# Mutating a minibinder against a PRC-barrel domain-containing protein

The target is a PRC-barrel domain-containing protein from Hymenobacter gummosus, possibly a single domain of it.

Target sequence: MIFLLCLALCSCSSYKYGEVESEYVLEGDATDVLPTVERWLKGYRGKIESVSEDEIKANIAIDNGSVGYLCDVTIQIDNGKVNIKTGVKDIVMPHNLVITDEEAVIKSTKIEVMKLIHEPLLSKINQK

Starting binder sequence: SEEDEEYKKAYKEMMEIVKKNKGKESVEMELEIMGKTIKMEVINPEDMLKEPDKDFFEIFKAIMKIYVQ

A model of the two together, with the target as the first chain:
Amino acid sequence: MIFLLCLALCSCSSYKYGEVESEYVLEGDATDVLPTVERWLKGYRGKIESVSEDEIKANIAIDNGSVGYLCDVTIQIDNGKVNIKTGVKDIVMPHNLVITDEEAVIKSTKIEVMKLIHEPLLSKINQK
Amino acid sequence: SEEDEEYKKAYKEMMEIVKKNKGKESVEMELEIMGKTIKMEVINPEDMLKEPDKDFFEIFKAIMKIYVQ
Repeated sequence: MIFLLCLALCSCSSYKYGEVESEYVLEGDATDVLPTVERWLKGYRGKIESVSEDEIKANIAIDNGSVGYLCDVTIQIDNGKVNIKTGVKDIVMPHNLVITDEEAVIKSTKIEVMKLIHEPLLSKINQK
Repeated sequence: SEEDEEYKKAYKEMMEIVKKNKGKESVEMELEIMGKTIKMEVINPEDMLKEPDKDFFEIFKAIMKIYVQ
């Protein structure tokens, strides 16, 4: 019981506003995938935290024109697949508005992260 | 349009609540939009009343659309 409680407290670093993971089978050569991802990520406010042979980690700020999202993004390549994982650290709205409905926030965040990050990134990867 | 009128109704309701609570640190509310209940909080409601924003309704509508989709 105490051990399980300690594990739950260690997991308190999970993303309050949601986390989205996508995995895609690459249809072609993976050689240019991470360079393409890195260039795409540099187009946003934030920074690349690390780059390796098979992984990029970054923090970025991105918005849909009205609502901003502060995100941690991890892109990994393994065995012909690309995995994109995005955790939302904060949501920024004008005029001191805060949406307090947790279910609505999680649902909408998943939709917006897919639209703003995962879908465009996959599109860019597949263009090369 | 009928959709715009639903957002206008919700916007007016929010602004009435904000005005009634301008002396508070925050105010919580529930707005009904497109058949959904949106729970929200306005921090320092007096600040919302002070800001000159000619397009605030359009900003409000854009934000609410994210959460009713």

Nothing here is measured: all structures and effects on binding are model predictions.

## Trial 1: E51D

E51D scores level with the starting design, which remains the reference. The binder's loop residue E51 hydrogen-bonds to target H95. Aspartate keeps the charge but is one carbon shorter and makes no lasting contact, so this bond appears dispensable.

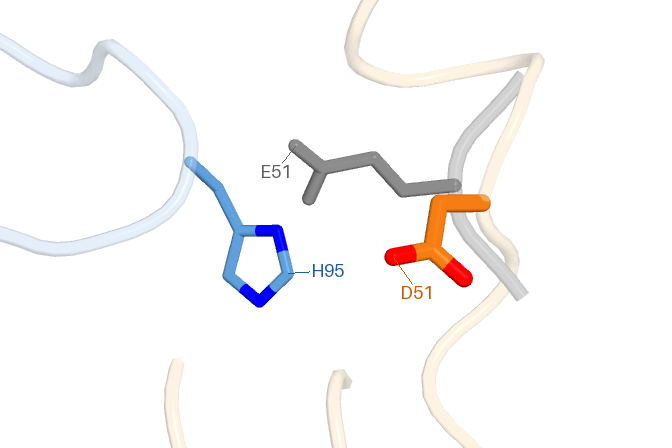
E51D near target H95, with the old side chain gray, the new one orange and target residues blue. Dashes in these pictures mark polar contacts in a single prediction; the text goes by what most predictions agree on, which may be fewer bonds.

## Trial 2: M40Y and M48Q

M40Y with M48Q is computed to be neutral and is not kept. On the binder's second strand, tyrosine covers target L97 and I99 as methionine did, but loses a backbone hydrogen bond to T100. In helix 2, the polar Q48 gives up target H95 and L97 and only grazes N96. New contacts, including binder M64 against target I99, may compensate.

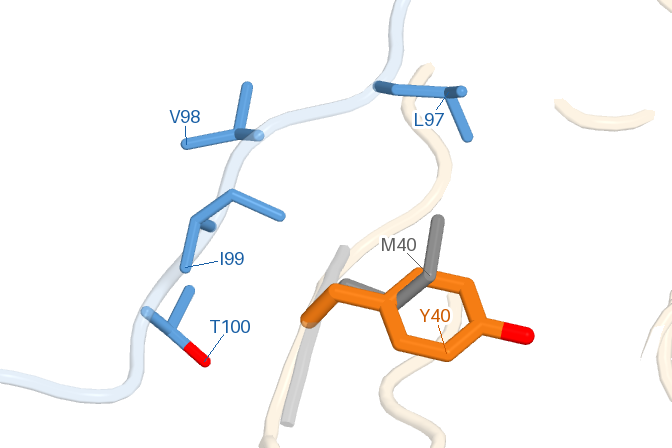
M40Y with target L97, V98, I99 and T100.

## Trial 3: E41F and Q69E

E41F with Q69E underperforms severely in silico and is discarded. In the reference, binder E41 pairs backbone to backbone with target V98, while the terminal Q69 rests against target I111 and hydrogen-bonds to E112 and K115. The variant cannot be placed reliably, so its contacts offer no explanation.

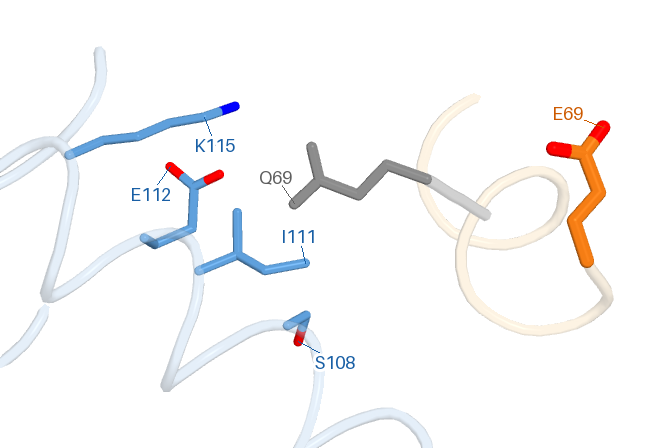
Q69E laid onto the earlier design's pose, with target S108, I111, E112 and K115.

## Trial 4: Y67F

The predicted effect of Y67F is positive, and this variant becomes the reference. In the binder's third helix, Y67 sits among target M93, I99, V105 and S108. Phenylalanine retains these neighbors and adds target V67 and A104. The pocket is mostly nonpolar, so removing the hydroxyl probably spares the cost of burying a polar group and lets the ring settle better.

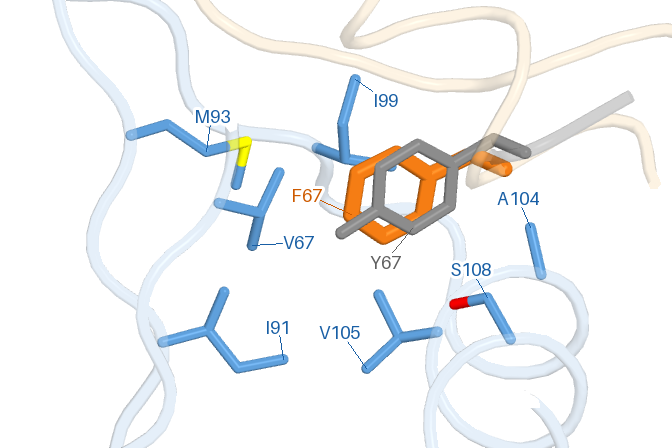
Y67F with target V67, I91, M93, I99, A104, V105 and S108.

## Trial 5: F60Y and Q69E

F60Y with Q69E scores below the reference and is dropped. Binder position 60, in helix 3, goes from no stable contact to brushing target L97. E69 loses everything glutamine had, including a backbone hydrogen bond to target K107 seen in this reference. Repulsion from target E112 is plausible, though the two mutations are not separated.

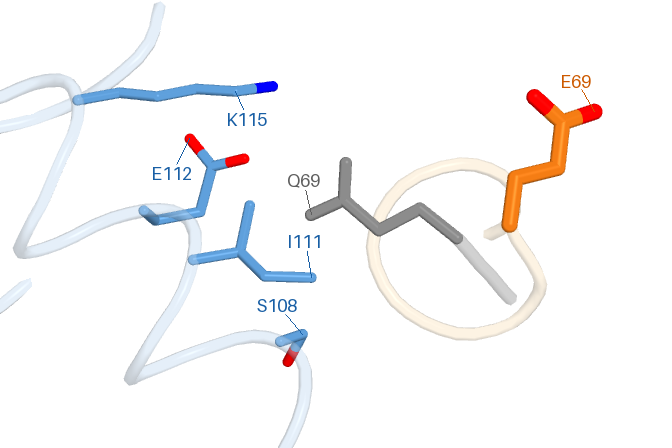
Q69E with target S108, I111, E112 and K115.

## Trial 6: I38W and K39F

I38W with K39F is computed to be strongly unfavorable, so the reference stands. On the binder strand, W38 contacts target A104, whereas isoleucine contacted I99. F39 preserves backbone pairing with target T100 and D101 but no longer lies against D101. Binder F67 also loses target V67 and A104, suggesting that the added bulk disturbs the neighboring pocket.

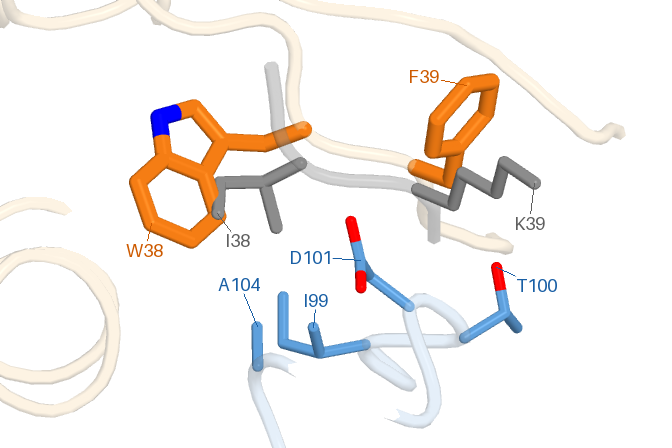
K39F and I38W with target I99, T100, D101 and A104.

## Trial 7: K39R and M48G

K39R with M48G makes no appreciable predicted difference and is set aside. Arginine preserves the binder's positive charge beside target D101, along with the strand pairing. Glycine removes a side chain that only skimmed target H95 in this reference, which may explain the tolerance.

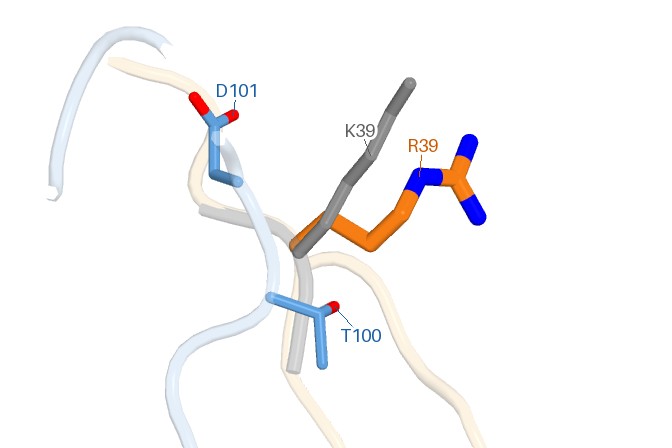
K39R with target T100 and D101.

## Trial 8: F56L

F56L ties the reference in silico and is not adopted. Both side chains reach from binder helix 3 to target H95, so this contact does not seem to need an aromatic ring.

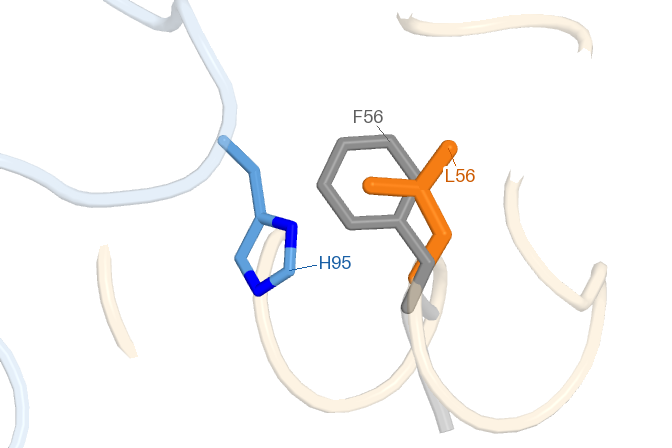
F56L with target H95.

## Trial 9: E41I and Q69N

Together, E41I and Q69N have a negative predicted effect and are rejected. Binder I41 still pairs with target V98 and adds contact with T100. N69 loses glutamine's hydrogen bonds and only brushes target K107 and I111. Since asparagine is also a neutral amide, its shorter reach is a likely cause, although I41 may contribute.

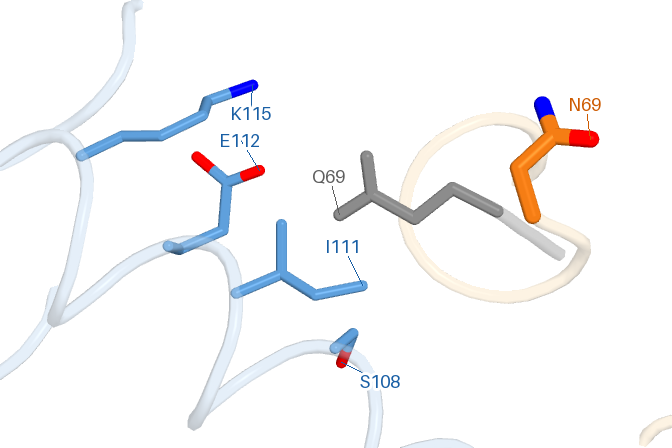
Q69N with target S108, I111, E112 and K115.

## Trial 10: E41P and A62G

E41P with A62G scores far below the reference and is abandoned. No trustworthy complex emerges, leaving only general chemistry as a guide. Proline lacks a backbone NH and could break the binder's pairing with target V98. Glycine could loosen helix 3, where A62 only lightly meets target S66.

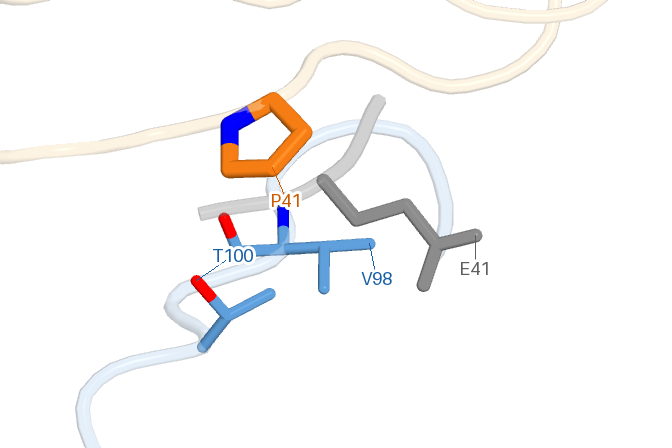
E41P with target V98 and T100.

## Trial 11: I38L and I66V

I38L with I66V outperforms the reference in silico and replaces it. Binder L38 keeps its contact with target I99 and extends to D101. In helix 3, the smaller V66 stays against target V67 but withdraws from E112, while binder I63 gains target M93. These modest changes in shape may improve the hydrophobic fit, but neither can be credited alone.

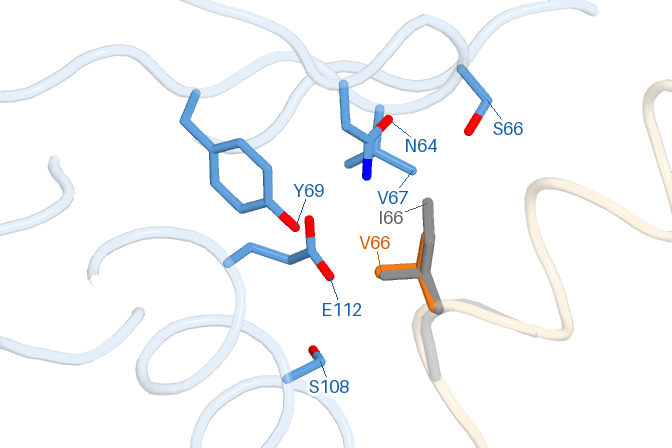
I66V with target N64, S66, V67, Y69, S108 and E112.

## Trial 12: E41D and E51D

The computed effect of E41D with E51D is negligible, and neither is retained. Binder D41 maintains the pairing with target V98 and also touches T100, as suits a position that works through its backbone. D51 again lets go of target H95 without evident cost.

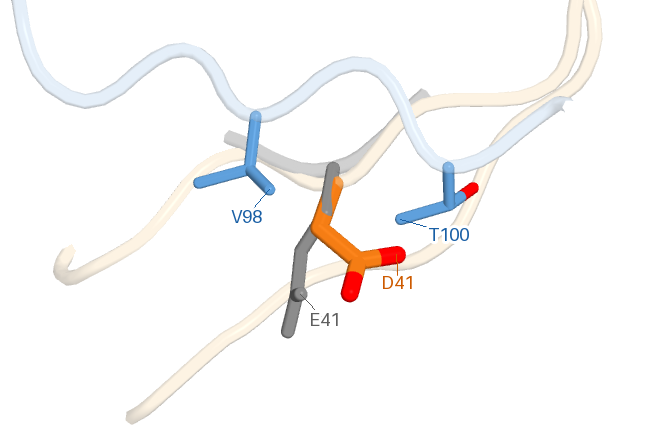
E41D with target V98 and T100.

## Trial 13: E51Q and I59Y

E51Q with I59Y scores on a par with the reference, which stays. Binder Q51 trades a hydrogen bond to target H95 for a glancing contact. In helix 3, I59 touches only H95, whereas tyrosine also covers target P94 and L97 and hydrogen-bonds to the P94 backbone. Binder I63 shifts off target M93 and P94, possibly cancelling any gain.

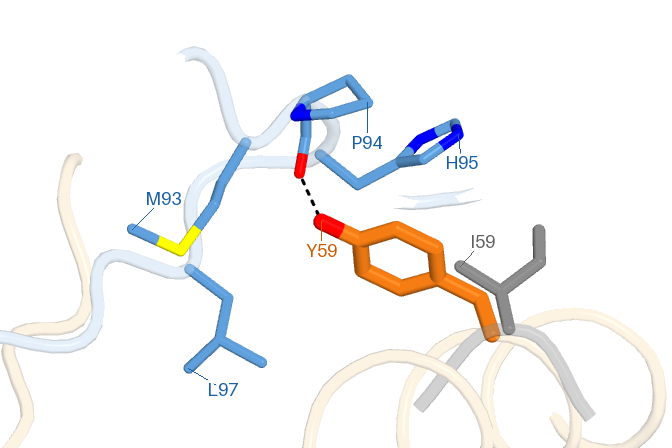
I59Y with target M93, P94, H95 and L97.

## Trial 14: I59P and Q69E

I59P with Q69E underperforms in silico and is not carried forward. Binder P59 still meets target H95, but proline may distort its helix. E69 loses the hydrogen bonds to target K107 and E112 and scarcely reaches I111, echoing trial 5. Either change could be responsible.

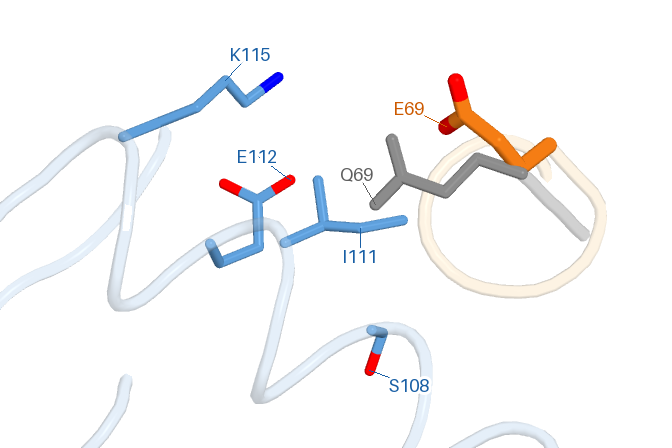
Q69E with target S108, I111, E112 and K115.

## Trial 15: M48S

With M48S, the prediction is essentially unchanged, and methionine stays. Serine exchanges faint contacts with target H95 and L97 for a hydrogen bond to N96. Given the glutamine and glycine variants too, binder position 48 looks permissive.

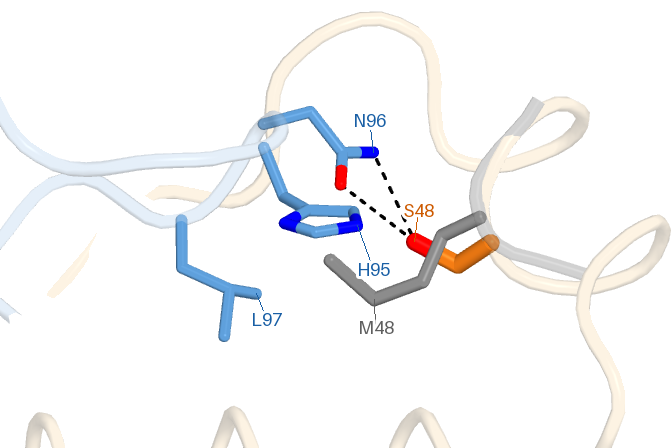
M48S with target H95, N96 and L97.

## Trial 16: M40L and I59D

M40L with I59D is computed to be favorable, and both enter the reference. Binder L40 releases target L97 but keeps I99 and the backbone hydrogen bond to T100. D59 stays against target H95 and adds a hydrogen bond that isoleucine's side chain cannot make. A carboxylate suits histidine, making this a plausible source of the gain, but leucine's share is unknown.

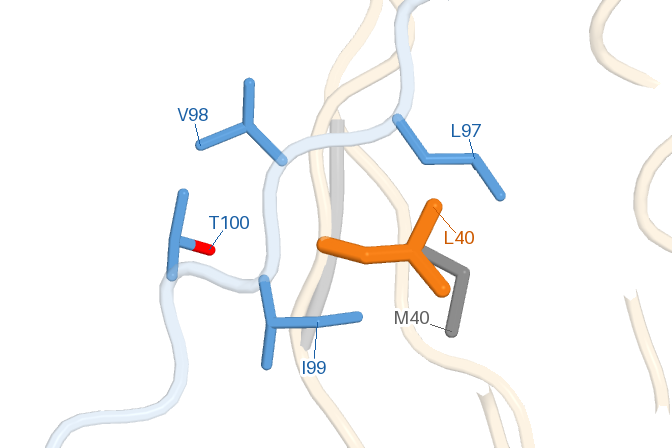
M40L with target L97, V98, I99 and T100.

## Trial 17: E41D and F67W

E41D with F67W scores neither above nor below the reference and is left out. Binder D41 again pairs with target V98. The larger W67 reaches target I91 but loses A104, while binder L40 and M64 come off target I99. The pocket seems to accept tryptophan at the expense of neighboring contacts.

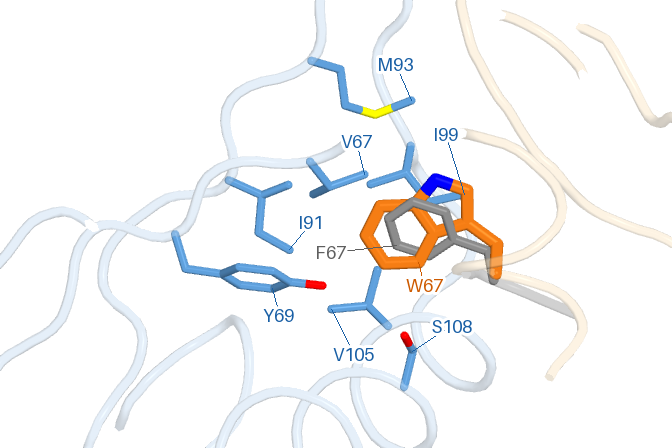
F67W with target V67, Y69, I91, M93, I99, V105 and S108.

## Trial 18: K36R and K39D

K36R with K39D is neutral in silico, leaving the reference in place. Binder R36, like lysine, puts a positive charge near target K107. D39 brings a negative charge beside target D101, yet keeps the backbone hydrogen bonds to T100 and D101. Those bonds appear to matter more than charge here.

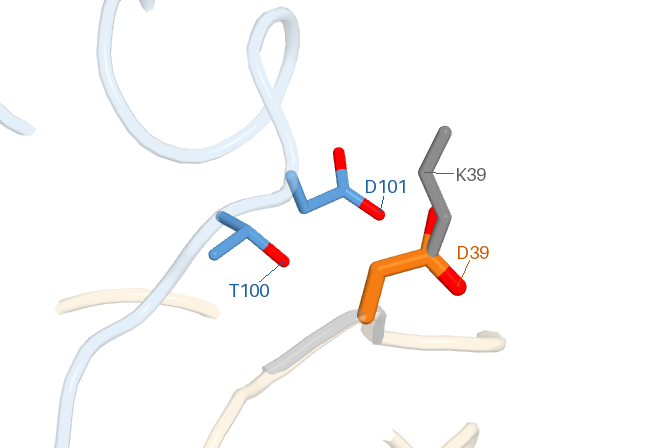
K39D with target T100 and D101.

## The final design

The best design is the reference from trial 16, carrying I38L, M40L, I59D, I66V and Y67F. It scores far above the start, with a confidently predicted interface.

Final sequence: SEEDEEYKKAYKEMMEIVKKNKGKESVEMELEIMGKTLKLEVINPEDMLKEPDKDFFEDFKAIMKVFVQ

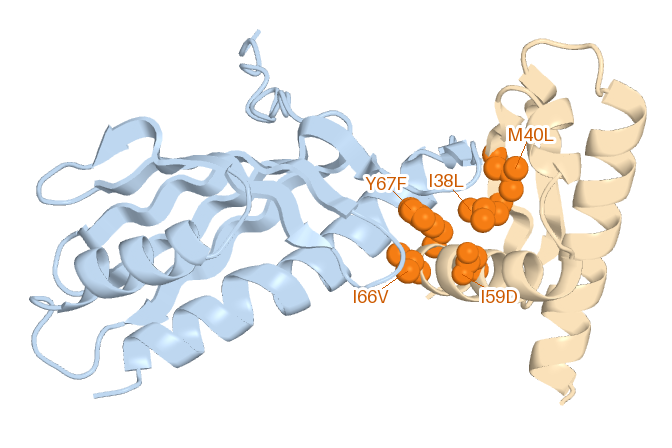
The final complex, with the target pale blue, the binder pale orange and side chains that differ from the start as orange spheres.

## What this target wants from a binder

The predictions favor a strand whose backbone, at binder positions 39, 41 and 43, pairs with target N96, V98, T100 and D101. Side chains at 39 and 41 can vary, while leucines at 38 and 40 suit target I99.

They also favor a helix presenting nonpolar residues to the patch around target V67, M93, I99 and V105. Phenylalanine at binder 67 is the only improvement shown by a single mutation, and it is flanked by I63, M64 and V66. Beside target H95, aspartate at binder 59 offers a hydrogen bond, while positions 48, 51 and 56 tolerate change.

Binder Q69 is worth keeping against target K107, I111 and E112: every variant replacing it fares worse, though each carries another mutation. With the same caveat about paired mutations, the predictions argue against proline at 41 or 59, phenylalanine at 41, and bulky aromatics at 38 and 39 together.